Client: The target is the LPS assembly lipoprotein LptE from Thioalkalivibrio.

Target sequence: MPPQMERTWLTGMNANHGFARELSGLLRAGGVTLVDSREASTAEFRVQRLTTGRRVLSVGGDARVSEYELYMVLEYEVRGRGSEWALEPVTLNITREYVHDPLLVLSQGEQEQALREAMERDLAQLVMFRLQAAR

Starting nanobody, numbered sequentially like the target: QVQLQESGGGLVQAGGSLRLSCAASGSTFRILAMGWYRQAPGKEREFVAGIAALGSTSYADSVKGRFTISRDNDTVYLQMNSLKPEDTAVYYCAADIGYESPSSGGFDYWGQGTQVTVSS

Backbone model:
Amino acid sequence: MPPQMERTWLTGMNANHGFARELSGLLRAGGVTLVDSREASTAEFRVQRLTTGRRVLSVGGDARVSEYELYMVLEYEVRGRGSEWALEPVTLNITREYVHDPLLVLSQGEQEQALREAMERDLAQLVMFRLQAAR
Amino acid sequence: QVQLQESGGGLVQAGGSLRLSCAASGSTFRILAMGWYRQAPGKEREFVAGIAALGSTSYADSVKGRFTISRDNDTVYLQMNSLKPEDTAVYYCAADIGYESPSSGGFDYWGQGTQVTVSS
């Protein structure tokens, strides 16, 4: 972990968002102290964009949707407080496909929510890959 | 205990290709995420590529389009194409062992490294 991130202020997203919770857990496990203000911080992790969406990939023979693609786009930057240290802005885009099966007991909404939660974990892991190498 | 062993490094001319492998041994735990890092002499270690638990990938800008990370179970690969002298470094793999919640983990395990040398 970059030493400049010793006390990190996470901004630009709802703290209750699943990605925010996943990232917070990974940062703490990496030895980062999360703080509630700029004044208490040594660095700011700022989310510029966090977008989740769904698009149709295919339609079945009865004209019903049969495949969806979930996607998430994250744009973030990290800057040190009171220094010129900063990490270059990063854009991450992840996607996952899922098939709607009307014969399943689980609703499509439950399947989609489980997949979104797993994607939020993946997205946080991708951020950590970059932070672990940064100086 | 988990041990990571890199292989596939070597000497190659600029424009050439290499494929690195990293295999986990001694593990009964599920490896959630794996990544490649590199360190050139006199320089800081830098991120190269990572693959997360669902297979999502990310690349450093300096290797994007030339390197491809992939994974088969507990083995991660790095296909390196169009190699440049600037890619000369010791390459390390790292793993996040997701035995528990991600909040208890991190990159806990690192390999010993494999040398990649790209001659001009």

Consultant: All structures and outcomes here are computed predictions, and real binding may differ.

Client: Binder Asp108 to Met: keep or toss, binding-wise?

Consultant: Toss; predicted binding worsens. Asp108, in CDR3, has no lasting contact with the target, yet with Met there the nanobody cannot be placed reliably. The contacts don't explain the loss.

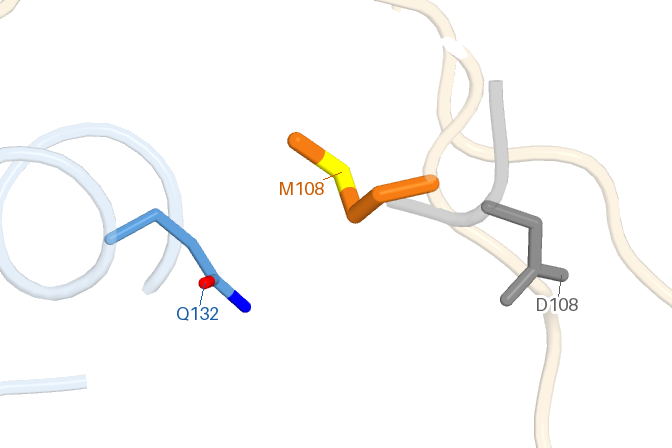
Asp108 to Met, overlaid on the earlier pose near target Gln132, with the old side chain gray, the new one orange and the target blue. Throughout, dashed lines are the polar contacts of just the one model drawn; the discussion ignores those that don't recur across predictions.

Client: Where does the Ala53 to Leu mutant stand relative to the best design so far?

Consultant: Behind it, by prediction. Ala53, in CDR2, hydrogen bonds through its backbone to Asp122 and Gln125 on a target helix. With Leu, the docking becomes uncertain. Backbone bonds require a close approach, which a bulkier side chain may obstruct.

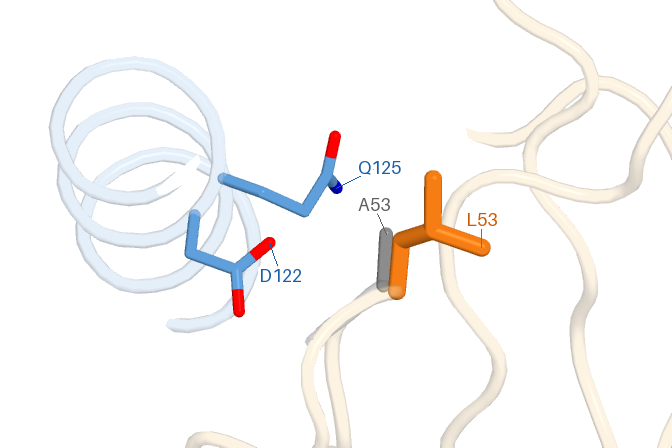
Binder Ala53 to Leu, with target Asp122 and Gln125.

Client: Where does Gly50 to Ser land?

Consultant: Below the best design so far in predicted binding. Gly50, in CDR2, only grazes target Phe129, and the Ser mutant has no dependable binding position. Having no side chain may be useful here, leaving room for the target's aromatic ring.

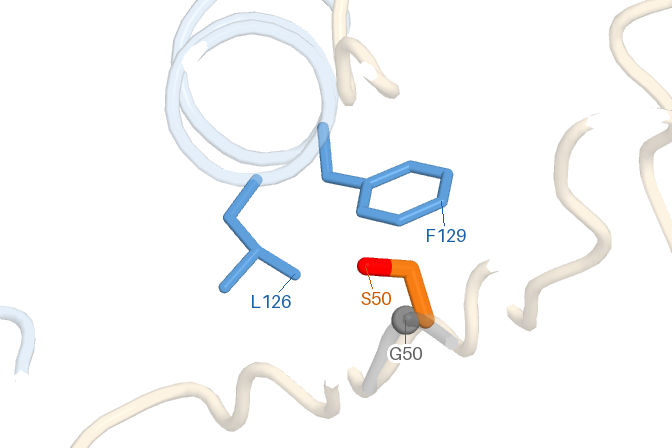
Binder Gly50 to Ser, overlaid on the earlier pose beside target Leu126 and Phe129.

Client: Suppose Gly55 became Pro. What would happen to binding?

Consultant: It would be expected to weaken. Gly55 brushes target Arg96 and Asp122, while the Pro mutant finds no convincing fit. Proline restricts the backbone and has no amide hydrogen, so it may distort the part of CDR2 that hydrogen bonds to the target.

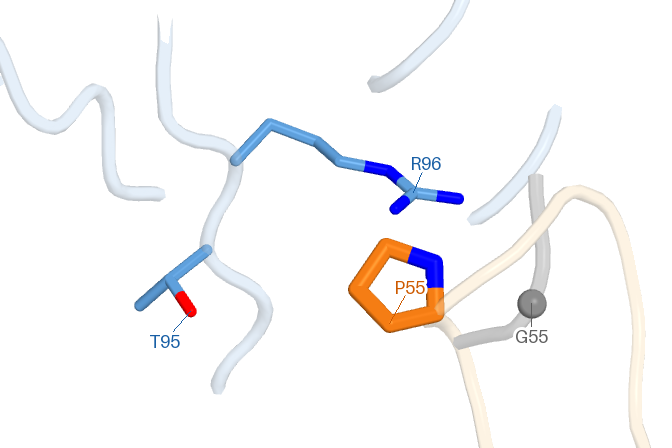
Binder Gly55 to Pro, overlaid on the earlier pose near target Thr95 and Arg96.

Client: Can Ala33 to Asp be regarded as beneficial for engaging the target?

Consultant: No, it is predicted to be detrimental. Ala33, in CDR1, rests against target Phe129, and with Asp no clear binding arrangement emerges. A carboxylate pressed against that ring would probably give up water without gaining a polar partner.

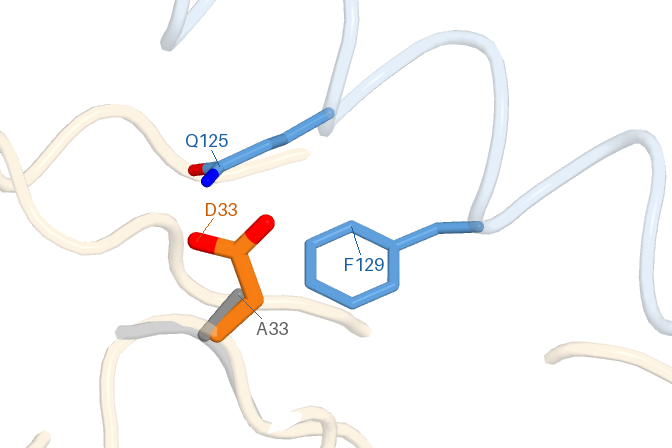
Binder Ala33 to Asp, overlaid on the earlier pose with target Gln125 and Phe129.

Client: Leu54 to Arg: keep or toss?

Consultant: Toss; modelled binding worsens. Leu54, in CDR2, nestles among target Arg96, Ala118, Met119 and Asp122, and its backbone hydrogen bonds to Arg96 and Asp122. The Arg mutant cannot be docked with confidence. Although Asp122 offers an opposite charge, a long cation probably suits this partly nonpolar spot poorly, especially beside the target's own arginine.

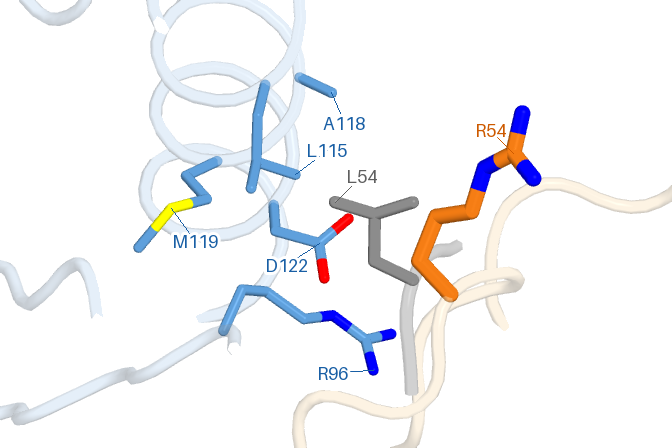
Binder Leu54 to Arg, overlaid on the earlier pose among target Arg96, Ala118, Met119 and Asp122.

Client: Would you tell me where Ala52 to Tyr stands against the best design so far?

Consultant: Behind it in the predictions. Ala52 holds its methyl group against target Asp122 and Gln125, whereas the Tyr mutant's placement is unresolved. CDR2 lies close to the helix here, and a phenol ring likely needs more room than there is.

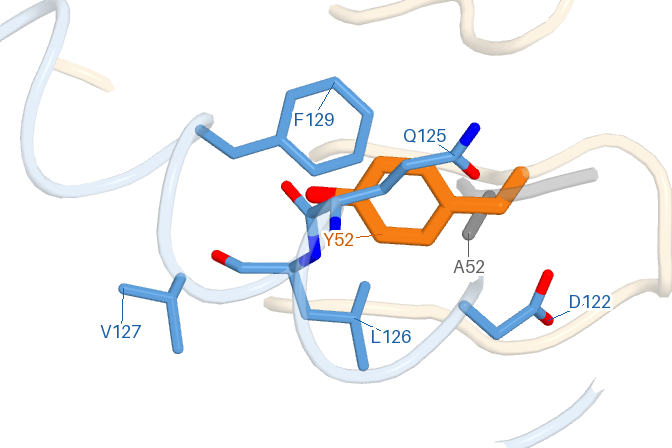
Binder Ala52 to Tyr, overlaid on the earlier pose with target Asp122, Gln125, Leu126 and Phe129.

Client: And where does the Ser56 to Lys mutant land?

Consultant: Below the best design so far, as modelled. Ser56, in CDR2, touches target Ile94, Asp122 and Leu126, and hydrogen bonds to Asp122 through both hydroxyl and backbone. Lys leaves the complex poorly defined. Its charge may be unwelcome beside the hydrophobic Ile94 and Leu126, despite the nearby acid.

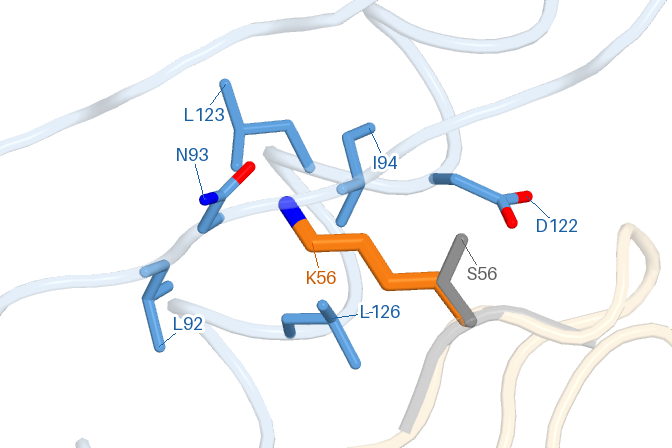
Binder Ser56 to Lys, overlaid on the earlier pose near target Ile94, Asp122 and Leu126.

Client: Suppose Ala53 to Gly were introduced. What then?

Consultant: Probably little change in predicted binding, so Ala stays. Gly keeps the backbone hydrogen bonds to target Asp122 and Gln125, and binder Ala33 picks up a contact with Gln125. Taken with the Leu mutant, this suggests that position 53 works through its backbone and needs to stay small.

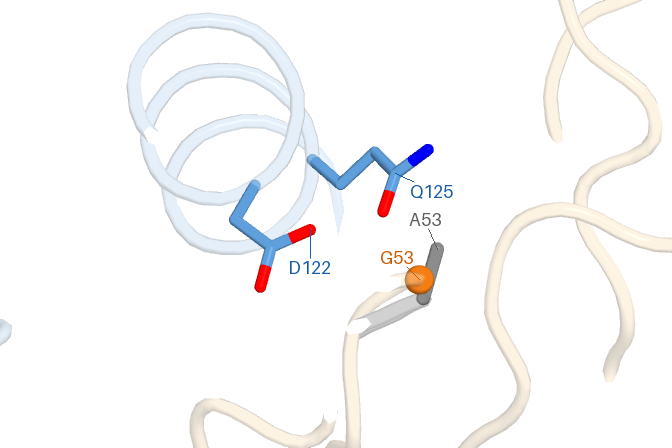
Binder Ala53 to Gly, with target Asp122 and Gln125.

Client: Can Gly35 to Ser be considered beneficial?

Consultant: No, the model finds it detrimental. Gly35, in CDR1, makes no consistent target contact, and the Ser mutant lacks a trustworthy docking. No lost contact accounts for this, though an added side chain might crowd the space near target Phe129.

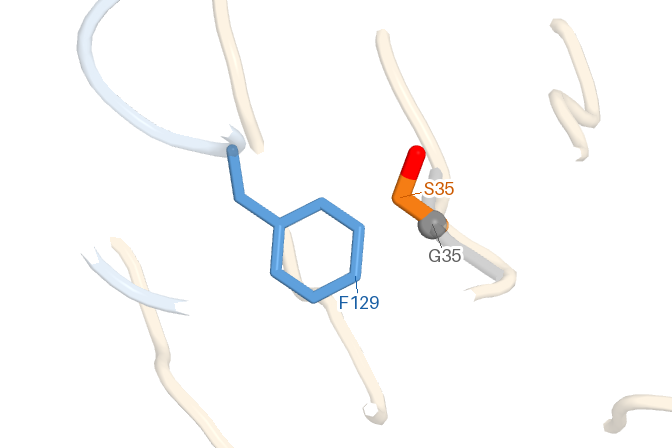
Binder Gly35 to Ser, overlaid on the earlier pose near target Phe129.

Client: Arg30 to Ser: keep or toss, for binding?

Consultant: Toss; binding is expected to worsen. Arg30, also in CDR1, does not steadily touch the target, but Ser makes the nanobody's placement doubtful. The contacts offer no reason why.

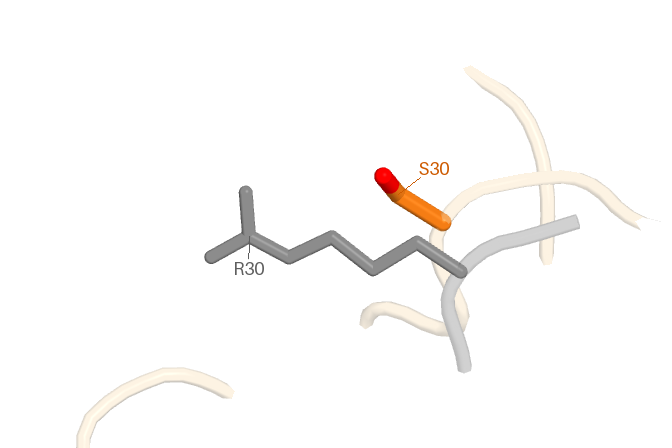
Binder Arg30 to Ser, with no target residue near enough to draw.

Client: How does Leu54 to Val stand relative to the best design so far?

Consultant: Behind it, according to the model. Leu reaches target Ala118 and Met119 while its backbone bonds to Arg96 and Asp122; with Val, no reliable complex is predicted. Val is also hydrophobic, but shorter and branched nearer the backbone. Since Arg fares poorly too, this site seems to need leucine's shape as well as its nonpolar character.

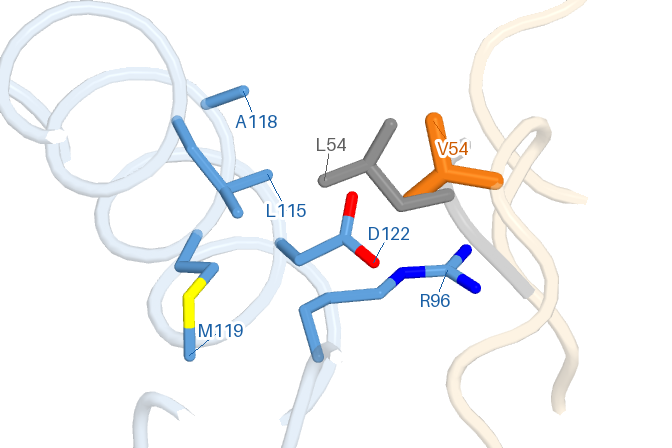
Binder Leu54 to Val, overlaid on the earlier pose among target Arg96, Ala118, Met119 and Asp122.

Client: Where does Ser104 to Gly land?

Consultant: On par in predicted binding, so Ser is retained. Either residue at this CDR3 position only skims target Ala29, which suggests that the hydroxyl contributes little.

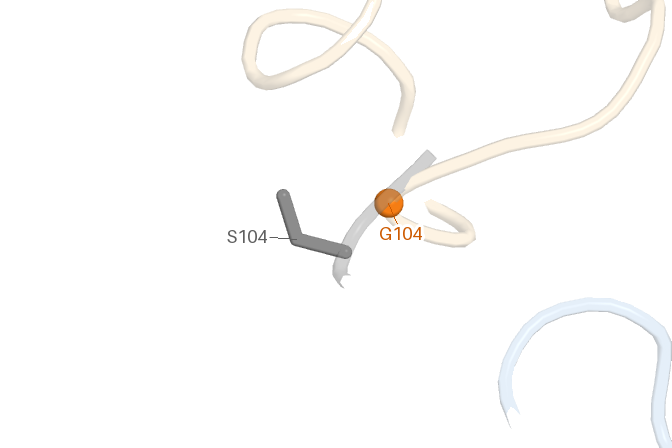
Binder Ser104 to Gly, with no target residue within drawing range.

Client: Suppose Ala52 were changed to Leu. What would binding do?

Consultant: The model expects it to weaken. Alanine's close fit against target Asp122 and Gln125 gives way to an uncertain docking. With both Tyr and Leu disfavored, size is the likely problem: either could hold CDR2 away from the helix and disturb the neighboring backbone hydrogen bonds.

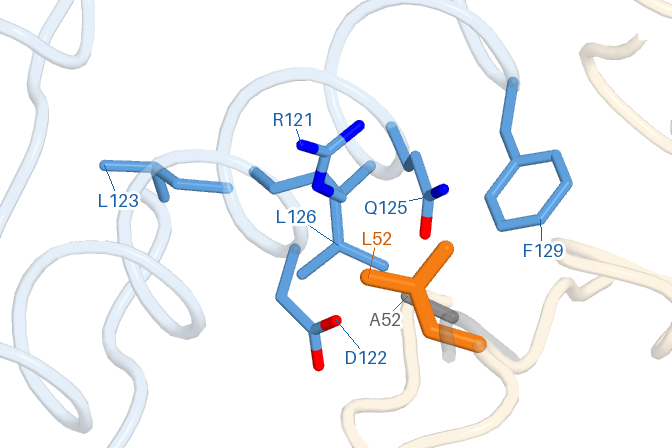
Binder Ala52 to Leu, overlaid on the earlier pose with target Asp122, Gln125, Leu126 and Phe129.

Client: Can Tyr59 to Arg be regarded as beneficial for target engagement?

Consultant: Yes, it is predicted to be beneficial, and this mutant becomes the best design so far. Tyr59, in CDR2, hydrogen bonds to target Arg130 through its backbone, and Arg does the same. The new side chain adds no steady contact, so the source of the gain is unclear.

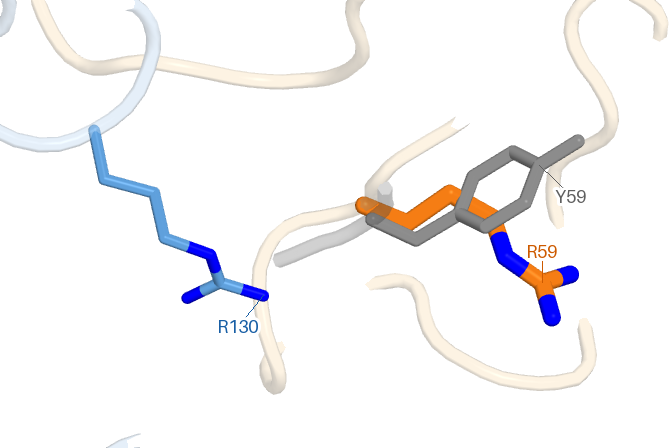
Binder Tyr59 to Arg, with target Arg130.

Client: With Arg59 in place, Ser56 to Phe: keep or toss?

Consultant: Keep; predicted binding improves, making this the best design so far. Ser touches target Ile94 and Asp122 and hydrogen bonds to the latter. Phe gives up that hydrogen bonding but keeps touching both, and extends to Thr95 and Arg96 on the target's strand and Met119 on its helix. Covering this surface with a ring apparently outweighs the polar loss. The earlier Lys result suggests that a bigger side chain helps only with suitable chemistry.

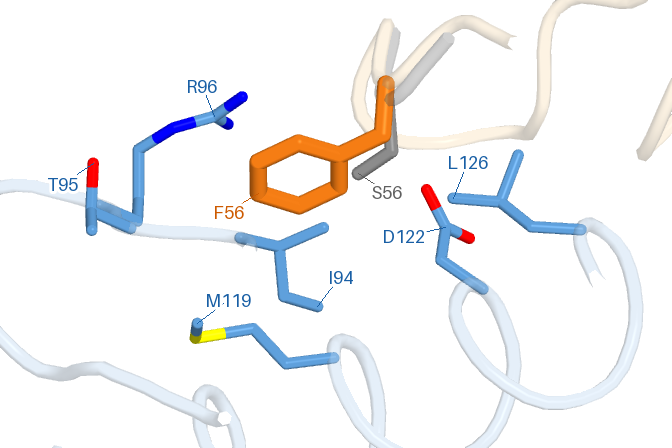
Binder Ser56 to Phe, with target Ile94, Thr95, Arg96, Met119, Asp122 and Leu126.

Client: Where does binder Asp96 to Leu stand relative to the design carrying Arg59 and Phe56?

Consultant: Far ahead in predicted binding, and it is kept. Asp96, in CDR3, makes only glancing contact with target Gln125, whereas Leu lies against Gln125, Met128 and Gln132. Replacing a charge with a hydrophobic group plausibly lets CDR3 settle onto this stretch of helix.

The nanobody also shifts. Its Leu32 now meets target Gln125, its Tyr37 rests on Phe129, and its Gly55 backbone hydrogen bonds to Asp122. Meanwhile, binder Leu54 loses touch with Met119, and Arg59 loses its backbone bond to Arg130. The gain may therefore reflect the whole rearrangement as well as leucine's own contacts.

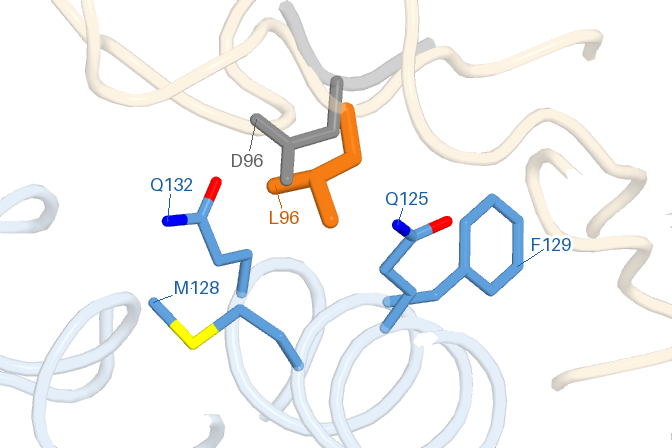
Binder Asp96 to Leu, with the old binder overlaid on the new pose beside target Gln125, Met128, Phe129 and Gln132.

Client: Which design is best overall?

Consultant: The one combining Tyr59 to Arg, Ser56 to Phe and Asp96 to Leu. It is predicted to bind far better than the starting nanobody, though confidence in its interface is only moderate.

Final sequence: QVQLQESGGGLVQAGGSLRLSCAASGSTFRILAMGWYRQAPGKEREFVAGIAALGFTSRADSVKGRFTISRDNDTVYLQMNSLKPEDTAVYYCAALIGYESPSSGGFDYWGQGTQVTVSS

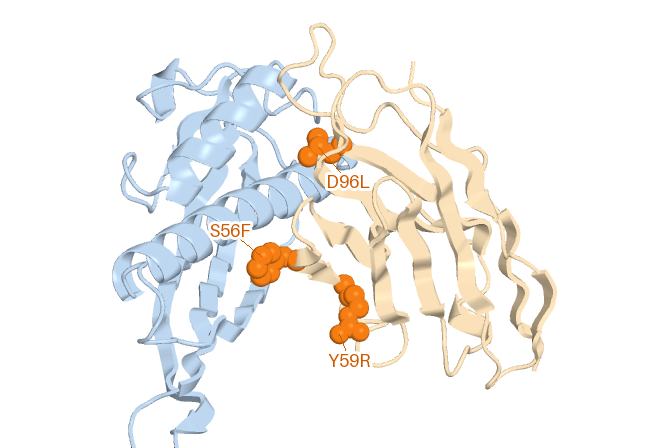
The whole final complex, with the target pale blue, the binder pale orange and the side chains that differ from the start as orange spheres.

Client: What does this target want from a binder?

Consultant: The predictions favor close coverage of the target helix from Ala118 to Ala133, together with the strand bearing Ile94 and Arg96. Target Asp122 is the polar anchor, accepting backbone hydrogen bonds from binder residues 53 to 56 in the final design, including a Phe56 bond that is absent before the shift. Target Phe129 is the nonpolar center, surrounded by binder Ala33, Tyr37, Phe47 and Ala94.

Where the binder approaches closely, small residues are preferred: Ala at 33 and 52, Ala or Gly at 53, and Gly at 35, 50 and 55. Larger hydrophobic groups are favored where there is surface to cover: Leu at 54, Phe at 56 between strand and helix, and Leu at 96 against target Met128. Arg59 is also favored, as is keeping Arg30 and Asp108, for reasons the contacts don't reveal.

The models argue against bulk at binder positions 52 and 53, Val at 54, Pro at 55, and charge at 33, 54, 56 or 96. Even near target Asp122, they prefer backbone hydrogen bonds and well-fitted nonpolar side chains to an added positive charge.